Side-chain edits along one helix of a minibinder against a DUF985 domain-containing protein

The surface that the binder covered on its target, a DUF985 domain-containing protein from Rubrivivax, was drawn from two stretches of the chain. One supplied a lysine, a histidine, prolines, a glutamate and a tyrosine. The other supplied phenylalanines, followed by a loop bearing arginine and aspartate. A minibinder of 64 residues lay across both, touching them with its first helix. All structures and outcomes described here were predicted by computation, and none came from an assay.

Target sequence: MPERAQALIDRLKLKPHPEGGHYAELYRSQQTVATARGERRGLTTIDFLLVRGERSAWHRVRSCEVWHLLEGGPLALWQLSPDLQTIEQVVLDADCRRHVVPADWWQTAEPMGEFAYCGATVGPGFEFEDFGFGRDDAALRSAIGRLAPDLHRLL

Starting binder sequence: NSPEEEDEKRHEKFEIQFNYYRELNRLRRLLEETGSPVEKARLLAKIAAAKARFEREMAEVRAQ

Here is the predicted structure of the unmutated complex.
């Protein structure tokens, strides 16, 4: 564990994430919005920290998600279109600290340095019923094999 | 409860939810892929057990 990453975990009271890394929910709005899937919070945001060797495994959220690189990095982020035809890499660093993953796009990320401390904001707010793991989706697994087979390791 | 205790409860709930939806998604995928009626019945029983465990764990956190 890098010394700076441990200091952030302690100060920000980050908790271990079941899939690796550390996180804390900072805000879950009381305001709600109507969606095709039912009522949702207007917005949620978390702190999220990954050290070298950890990753945000391939997943999809039915809402938009904004990544902010707050400290460390670079962070490699990939997103794969819902029609399974296009994959894009975005590198977050000191010169480009933000990226919006559109709703329904598959996404994955890993630090390129010792750690990446990020904010992750979801609007409409995160609910588990809107979340899906890439490893459990046969079509996504096939698309990764076709478009970027080396990224199968992030499942 | 203190603010710190409420934060701990919130994170514990998140972990319980995450683990449940991860298991549920895996079991649902297996259910779609199997053609065996015996295996379907086994997977449905596992889904029911996962839901019961989830509800129990969430109730335990609320009671703290």
């Amino acid at each position: 564990m890098p010394e700076r990453a441990q200091a952030l975990i302690d100060r920000l009271k980050l908790k271990p994430h079941p899939e690796g890394g550390h996180y804390a929910e900072l805000y879950r709005s009381q305001q709600t919005v109507a969606t095709a899937r039912g009522e949702r919070r207007g917005l949620t945001t978390i702190d999220f920290l990954l050290v070298r060797g950890e990753r945000s495994a391939w997943h999809r959220v039915r809402s938009c998600e904004v990544w902010h690189l707050l400290e460390g990095g670079p962070l490699a982020l990939w997103q794969l279109s819902p029609d399974l035809q296009t994959i894009e890499q975005v590198v977050l660093d000191a010169d480009c600290r933000r990226h919006v993953v559109p709703a329904d796009w598959w996404q994955t990320a890993e630090p390129m340095g010792e750690f990446a401390y990020c904010g992750a904001t979801v609007g409409p707010g995160f609910e588990f019923e809107d979340f899906g793991f890439g490893r459990d989706d046969a079509a996504l697994r096939s698309a990764i094999g076709r478009l970027a087979p080396d990224l199968h390791r992030l499942l | 409860n203190s603010p710190e205790e409420e934060d701990e409860k919130r994170h514990e709930k998140f972990e319980i939810q995450f683990n449940y939806y991860r298991e549920l998604n895996r079991l649902r995928r297996l259910l779609e892929e199997t053609g065996s009626p015996v295996e379907k019945a086994r997977l449905l029983a596992k889904i029911a057990a996962a839901k019961a465990r989830f509800e129990r764990e969430m109730a335990e956190v609320r009671a703290q």

At the start, binder Glu8 and His11 met target Lys15. In the middle of the helix, binder Phe14, Gln17, Phe18 and Tyr21 gathered around target Phe128. Further along, binder Arg22 paired with target Glu19, and binder Arg29 reached target Asp136 and Asp137. Each trial made one edit to the working design, meaning the best design up to that point, and was judged against it.

The first trial, E15V, made the predicted interaction with the target far stronger than that of the starting design. Binder Glu15 had only grazed target Pro16 and Pro18, whereas the valine settled against Pro18. A proline ring presents a small hydrocarbon surface and offers a carboxylate no partner, so the gain probably came from placing a compact nonpolar group where a charged one had been poorly matched. E15V was carried forward.

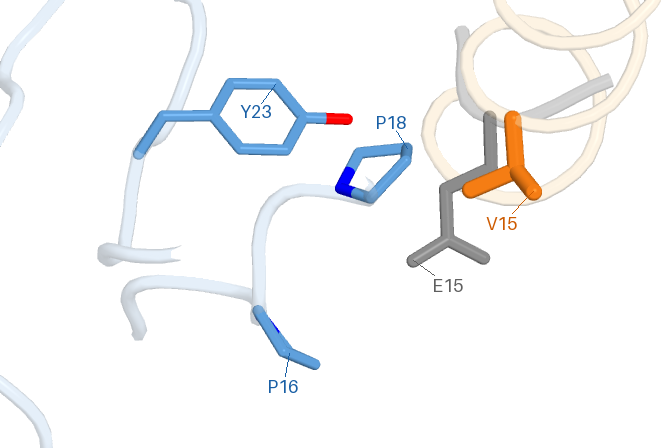
Edit E15V beside target Pro16, Pro18 and Tyr23, with the old side chain in gray, the new one in orange and the target's residues in blue. In every panel, a dashed line is a polar contact in that particular model; some don't hold up in repeat predictions, and the text doesn't count them.

In the second trial, R22F was expected to weaken binding. Binder Arg22 had formed a salt bridge with target Glu19 while resting against target Phe133. The phenylalanine still touched Phe133 and also lay against target Arg135, but the salt bridge was gone, as was the contact between binder Val15 and target Pro18. Packing by a ring apparently could not make up for those losses, and Arg22 stayed.

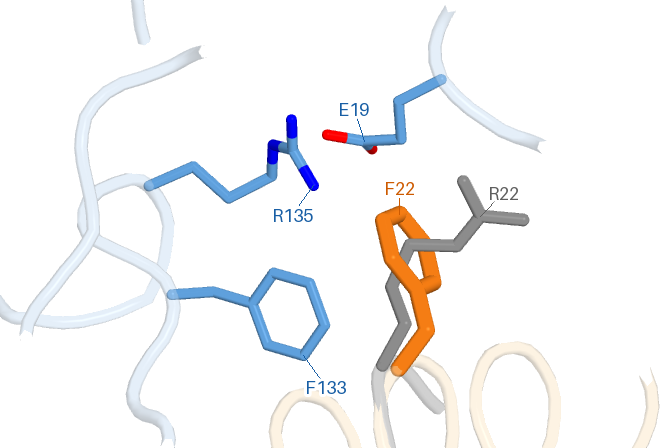
Edit R22F with target Glu19, Phe133 and Arg135.

In terms of predicted binding, the third trial, F18R, was a large step backward from the working design. Binder Phe18 had spanned both stretches of the site, touching target His17, Pro18, Glu19, Phe128 and Phe133. With arginine there, the binder was modelled in a different pose, in which the new residue lay against target Val91 and made a backbone hydrogen bond with target Gln89. Burying a charge among rings is costly, which may explain why the original arrangement was lost. The edit was dropped.

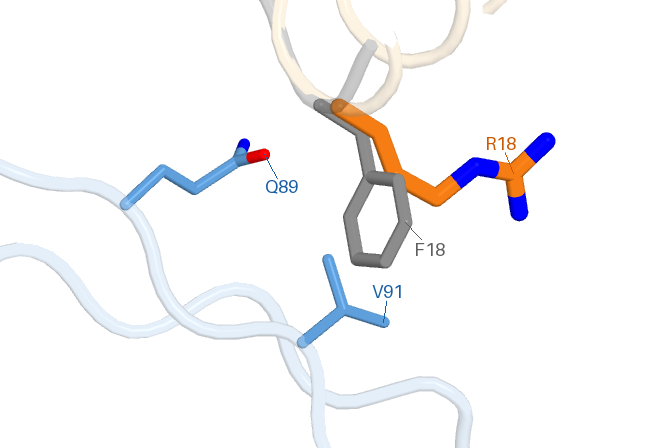
Edit F18R with target Gln89 and Val91, the old binder laid onto the new pose.

The fourth trial, F14I, made the computed interaction far weaker. Binder Phe14 had packed against target His17, Pro18, Tyr23 and Phe128, but isoleucine only brushed Pro18, Tyr23 and Phe126. Binder Phe18 picked up target Phe131, while binder Asn25 and Arg29 lost their packing against target Phe133 and Asp136, respectively. The shorter, branched side chain seemed unable to fill the space left by the ring, with effects several helical turns away. Phe14 was kept.

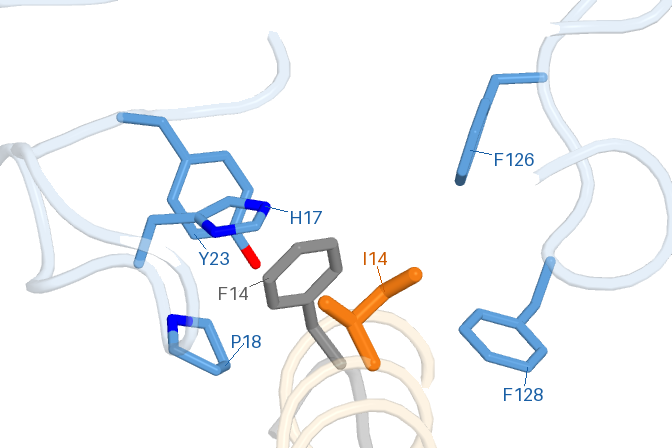
Edit F14I among target His17, Pro18, Tyr23, Phe126 and Phe128.

N25S, the fifth trial, was expected to improve binding. Binder Asn25 had rested on target Phe133. Serine preserved that contact and added both packing and a hydrogen bond with target Asp136, and the neighbouring binder Arg26 gained a backbone hydrogen bond to the same aspartate. A plausible reading is that the smaller polar side chain let this part of the helix fit more closely against the target loop. N25S joined E15V in the working design.

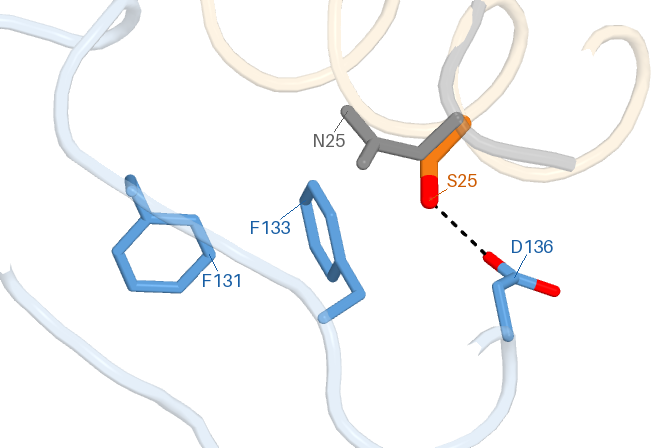
Edit N25S with target Phe131, Phe133 and Asp136.

For modelled binding, R26M in the sixth trial was neither a gain nor a loss relative to the new working design. Binder Arg26 had engaged target Asp136 through a backbone hydrogen bond, and methionine made the same bond. A contact made through the main chain can survive a change of side chain, which probably explains why removing the charge mattered so little. Arg26 remained.

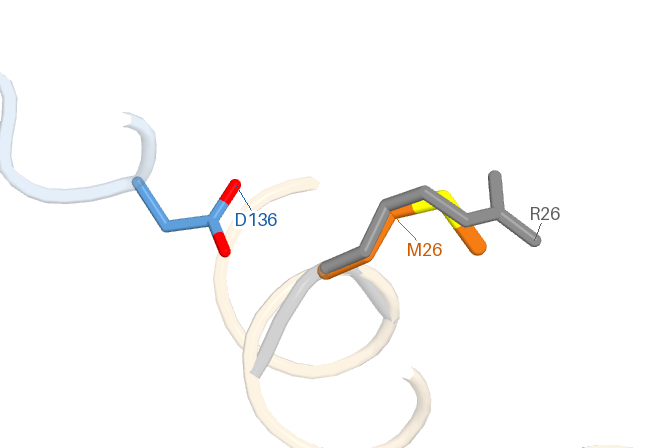
Edit R26M next to target Asp136.

The seventh trial, Q17F, made the predicted interaction weaker. Binder Gln17 had lain against target Phe128, and the phenylalanine did likewise, gaining no further partner. Setting one aromatic ring beside another can look attractive on paper, but it did not help here, and the contacts did not reveal why. The working design kept Gln17.

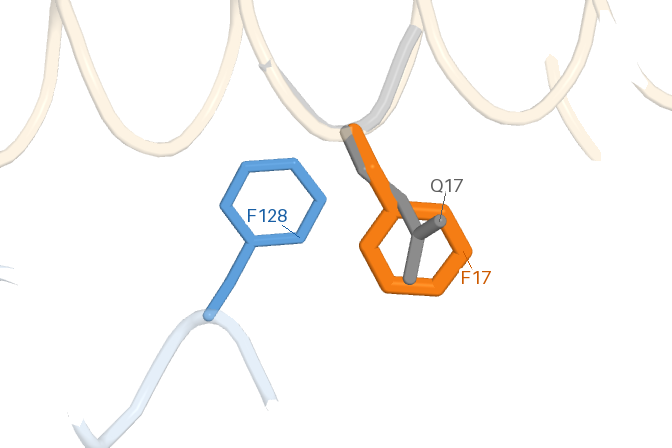
Edit Q17F next to target Phe128.

In the eighth trial, V15I was expected to leave binding much as it was. Binder Val15 and its replacement both packed against target Pro18. Isoleucine is valine with one more carbon, and that carbon found no additional target residue, suggesting that valine already covered the useful nonpolar surface. Val15 was retained.

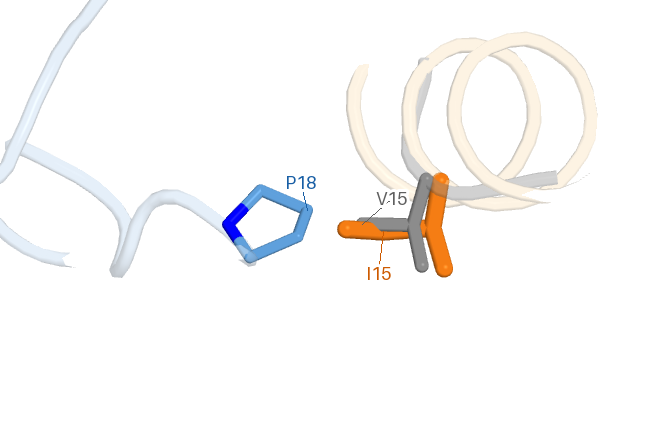
Edit V15I next to target Pro18.

E8D, the ninth trial, brought neither a gain nor a loss in predicted binding. Binder Glu8 had formed a salt bridge with target Lys15, and aspartate formed one too, despite being a carbon shorter. Lysine is long and flexible, so it could presumably meet either acid. Glu8 stayed in place.

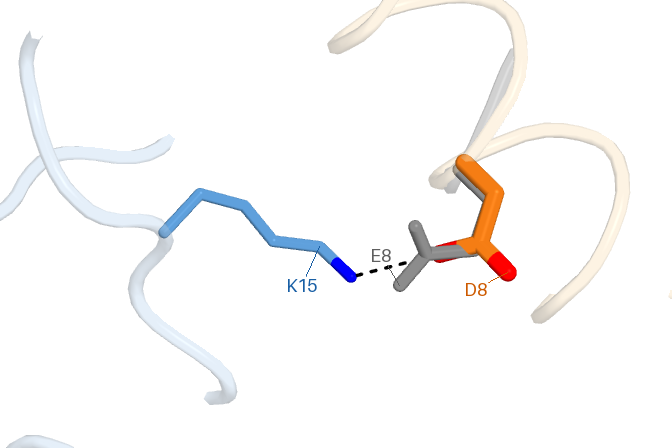
Edit E8D next to target Lys15.

Relative to the working design, H11Y in the tenth trial made the modelled interaction neither stronger nor weaker. Binder His11 had touched target Lys15 and Tyr23, with a hydrogen bond to the latter. The new tyrosine kept both packing contacts, added target Pro16, and directed its hydrogen bond to the backbone of Pro16 instead. Binder Arg10 also came against target Glu25. One hydrogen bond had replaced another, perhaps an even exchange, and the extra packing brought no evident benefit. His11 was kept.

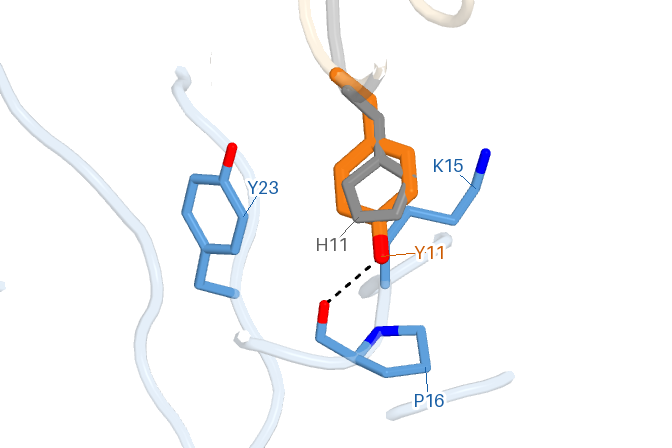
Edit H11Y with target Lys15, Pro16 and Tyr23.

The eleventh trial, F18W, was expected to leave binding about the same. Tryptophan retained all the target partners of binder Phe18 and also reached target Phe131. Meanwhile, binder Arg22 traded its salt bridge with target Glu19 for one with Asp136, and came to rest against target Arg135. Read alongside F18R, this suggested that the position suited a large aromatic side chain and had room for a second ring, without rewarding it. Phe18 remained.

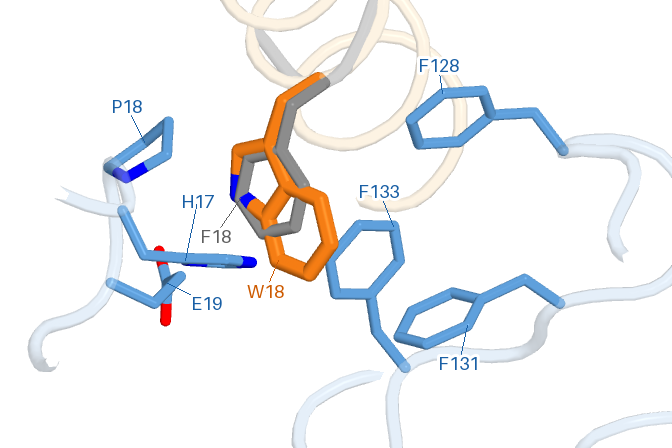
Edit F18W among target His17, Pro18, Glu19, Phe128, Phe131 and Phe133.

In computed binding, R22K in the twelfth trial was level with the working design. Like binder Arg22, the lysine paired with target Glu19 and lay against target Phe133, although its charge sat close to the like charge of target Arg135. Since lysine served where phenylalanine had not, the useful feature was probably a positive charge at the end of a long, flexible chain. The edit was not carried forward.

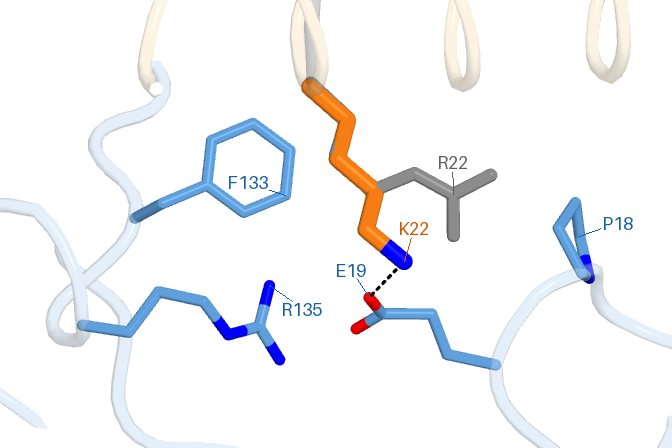
Edit R22K with target Pro18, Glu19, Phe133 and Arg135.

The thirteenth trial, Y21L, made the predicted interaction far weaker. Binder Tyr21 had packed against target Phe128, and leucine touched Phe131 and Phe133 as well. Binder Asp7 and Arg10 gained salt bridges with target Lys15 and Glu25, respectively, and binder Phe18 reached target Phe131. Further along, however, binder Ser25 left target Phe133, and target Asp136 lost its backbone hydrogen bond with binder Arg26 and its packing with binder Arg29. The aromatic ring may have helped seat the helix so that it could reach that loop. A longer list of contacts was thus a poor guide to the outcome, and Tyr21 stayed.

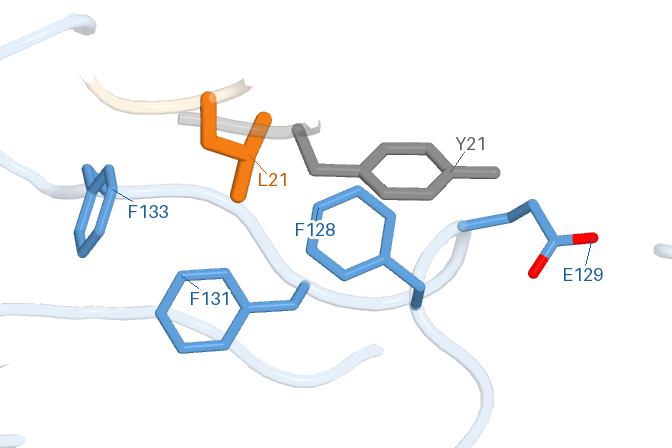
Edit Y21L with target Phe128, Glu129, Phe131 and Phe133.

F14L, the fourteenth trial, was expected to weaken binding greatly. Leucine still met target His17, Pro18 and Tyr23, but unlike binder Phe14 it did not reach target Phe128. Binder Arg22 and Ser25 both came away from target Phe133, and binder Arg26 lost its bond to target Asp136. A new salt bridge between binder Arg10 and target Glu25 came with like charges nearby, binder Asp7 beside target Glu25 and binder Arg10 beside target Arg28. As with isoleucine, being hydrophobic did not seem enough without the reach of the ring. The edit was set aside.

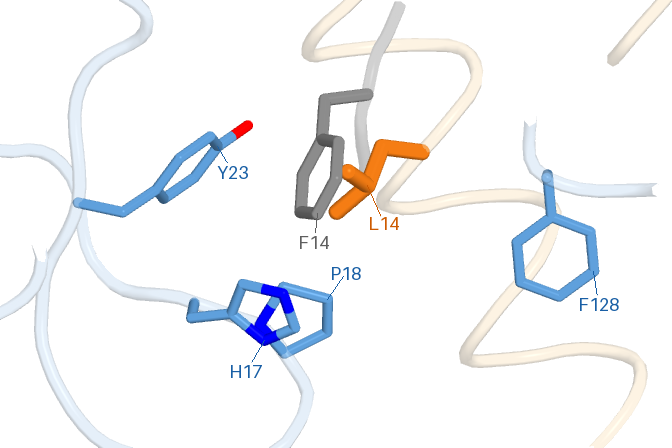
Edit F14L among target His17, Pro18, Tyr23 and Phe128.

In the fifteenth trial, E8W was neither an advance nor a setback for predicted binding. The salt bridge between binder Glu8 and target Lys15 gave way to packing of the tryptophan against that lysine. With glutamate, aspartate and tryptophan all faring alike, either the charge pair contributed little or the packing made up for it. The working design kept Glu8.

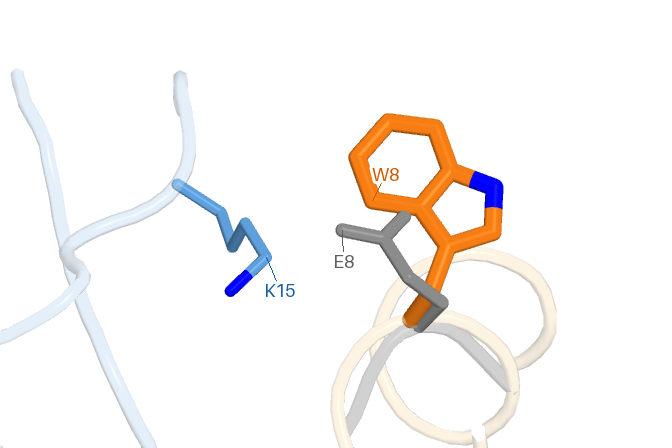
Edit E8W next to target Lys15.

The sixteenth trial, Y21W, made the computed interaction no stronger and no weaker than that of the working design. Like binder Tyr21, tryptophan lay against target Phe128, and it also touched target Glu129, while binder Arg22 added packing against target Glu19. The contacts with the target's Asp136 loop survived. The contrast with leucine supported the inference that a broad aromatic face mattered at this position. Tyr21 was retained.

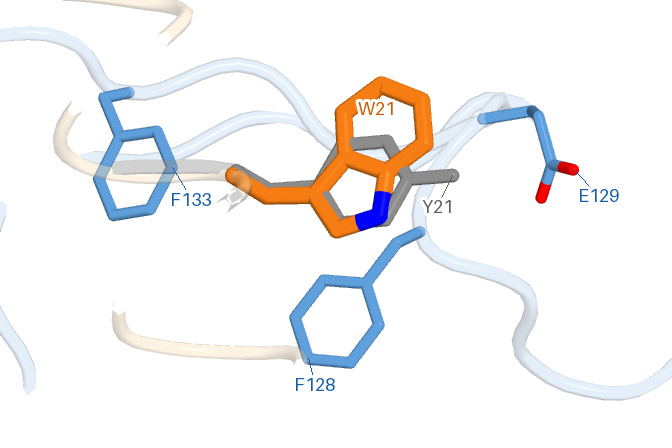
Edit Y21W with target Phe128, Glu129 and Phe133.

In the seventeenth trial, F14V was expected to weaken binding by a wide margin. Of the partners of binder Phe14, valine kept target Pro18 and Tyr23 but lost His17 and Phe128. Binder Phe18 gained target Phe131, while binder Ser25 parted from target Phe133 and binder Arg26 lost its bond to target Asp136. Isoleucine, leucine and valine had each missed Phe128 and loosened contacts further along the helix, which suggested that the ring helped position the whole binding face. Phe14 stayed.

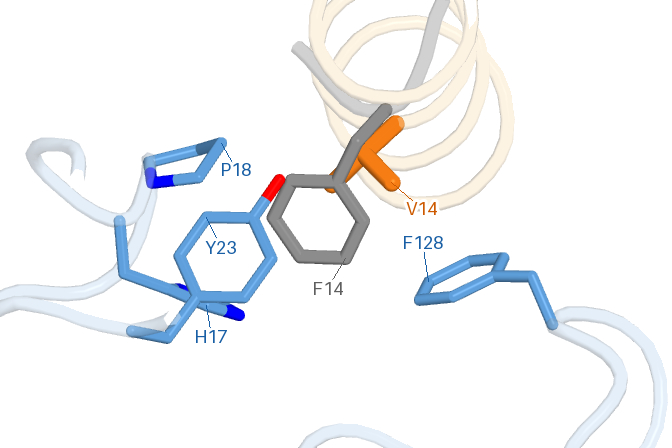
Edit F14V among target His17, Pro18, Tyr23 and Phe128.

The best design overall was the one reached in the fifth trial, carrying E15V and N25S. It was predicted to bind far better than the start, and its interface was modelled with confidence.

Final binder sequence: NSPEEEDEKRHEKFVIQFNYYRELSRLRRLLEETGSPVEKARLLAKIAAAKARFEREMAEVRAQ

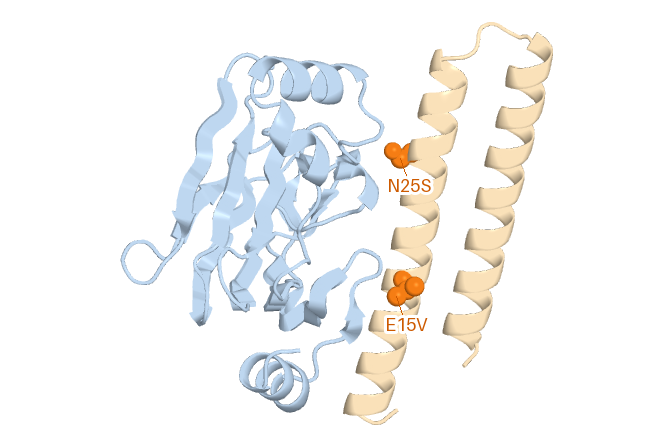
The whole final complex, with the target in pale blue, the binder in pale orange and the side chains changed by E15V and N25S as orange spheres.

Taken together, the predictions favored a binder whose interface rested on aromatic side chains at positions 14, 18 and 21, set against target Phe128 and the nearby His17, Pro18, Tyr23 and Phe133. Binder position 14 did best with phenylalanine, position 18 with phenylalanine or tryptophan, and position 21 with tyrosine or tryptophan. Around this core they favored valine or isoleucine at binder position 15 against target Pro18, arginine or lysine at position 22 near target Glu19, and a small, hydrogen-bonding serine at position 25 beside target Asp136. Binder positions 8, 11 and 26 tolerated the replacements tried. The choices to avoid in the binder, by these predictions, were aliphatic side chains at 14 or 21, arginine at 18, glutamate at 15, and phenylalanine in place of Gln17 or Arg22.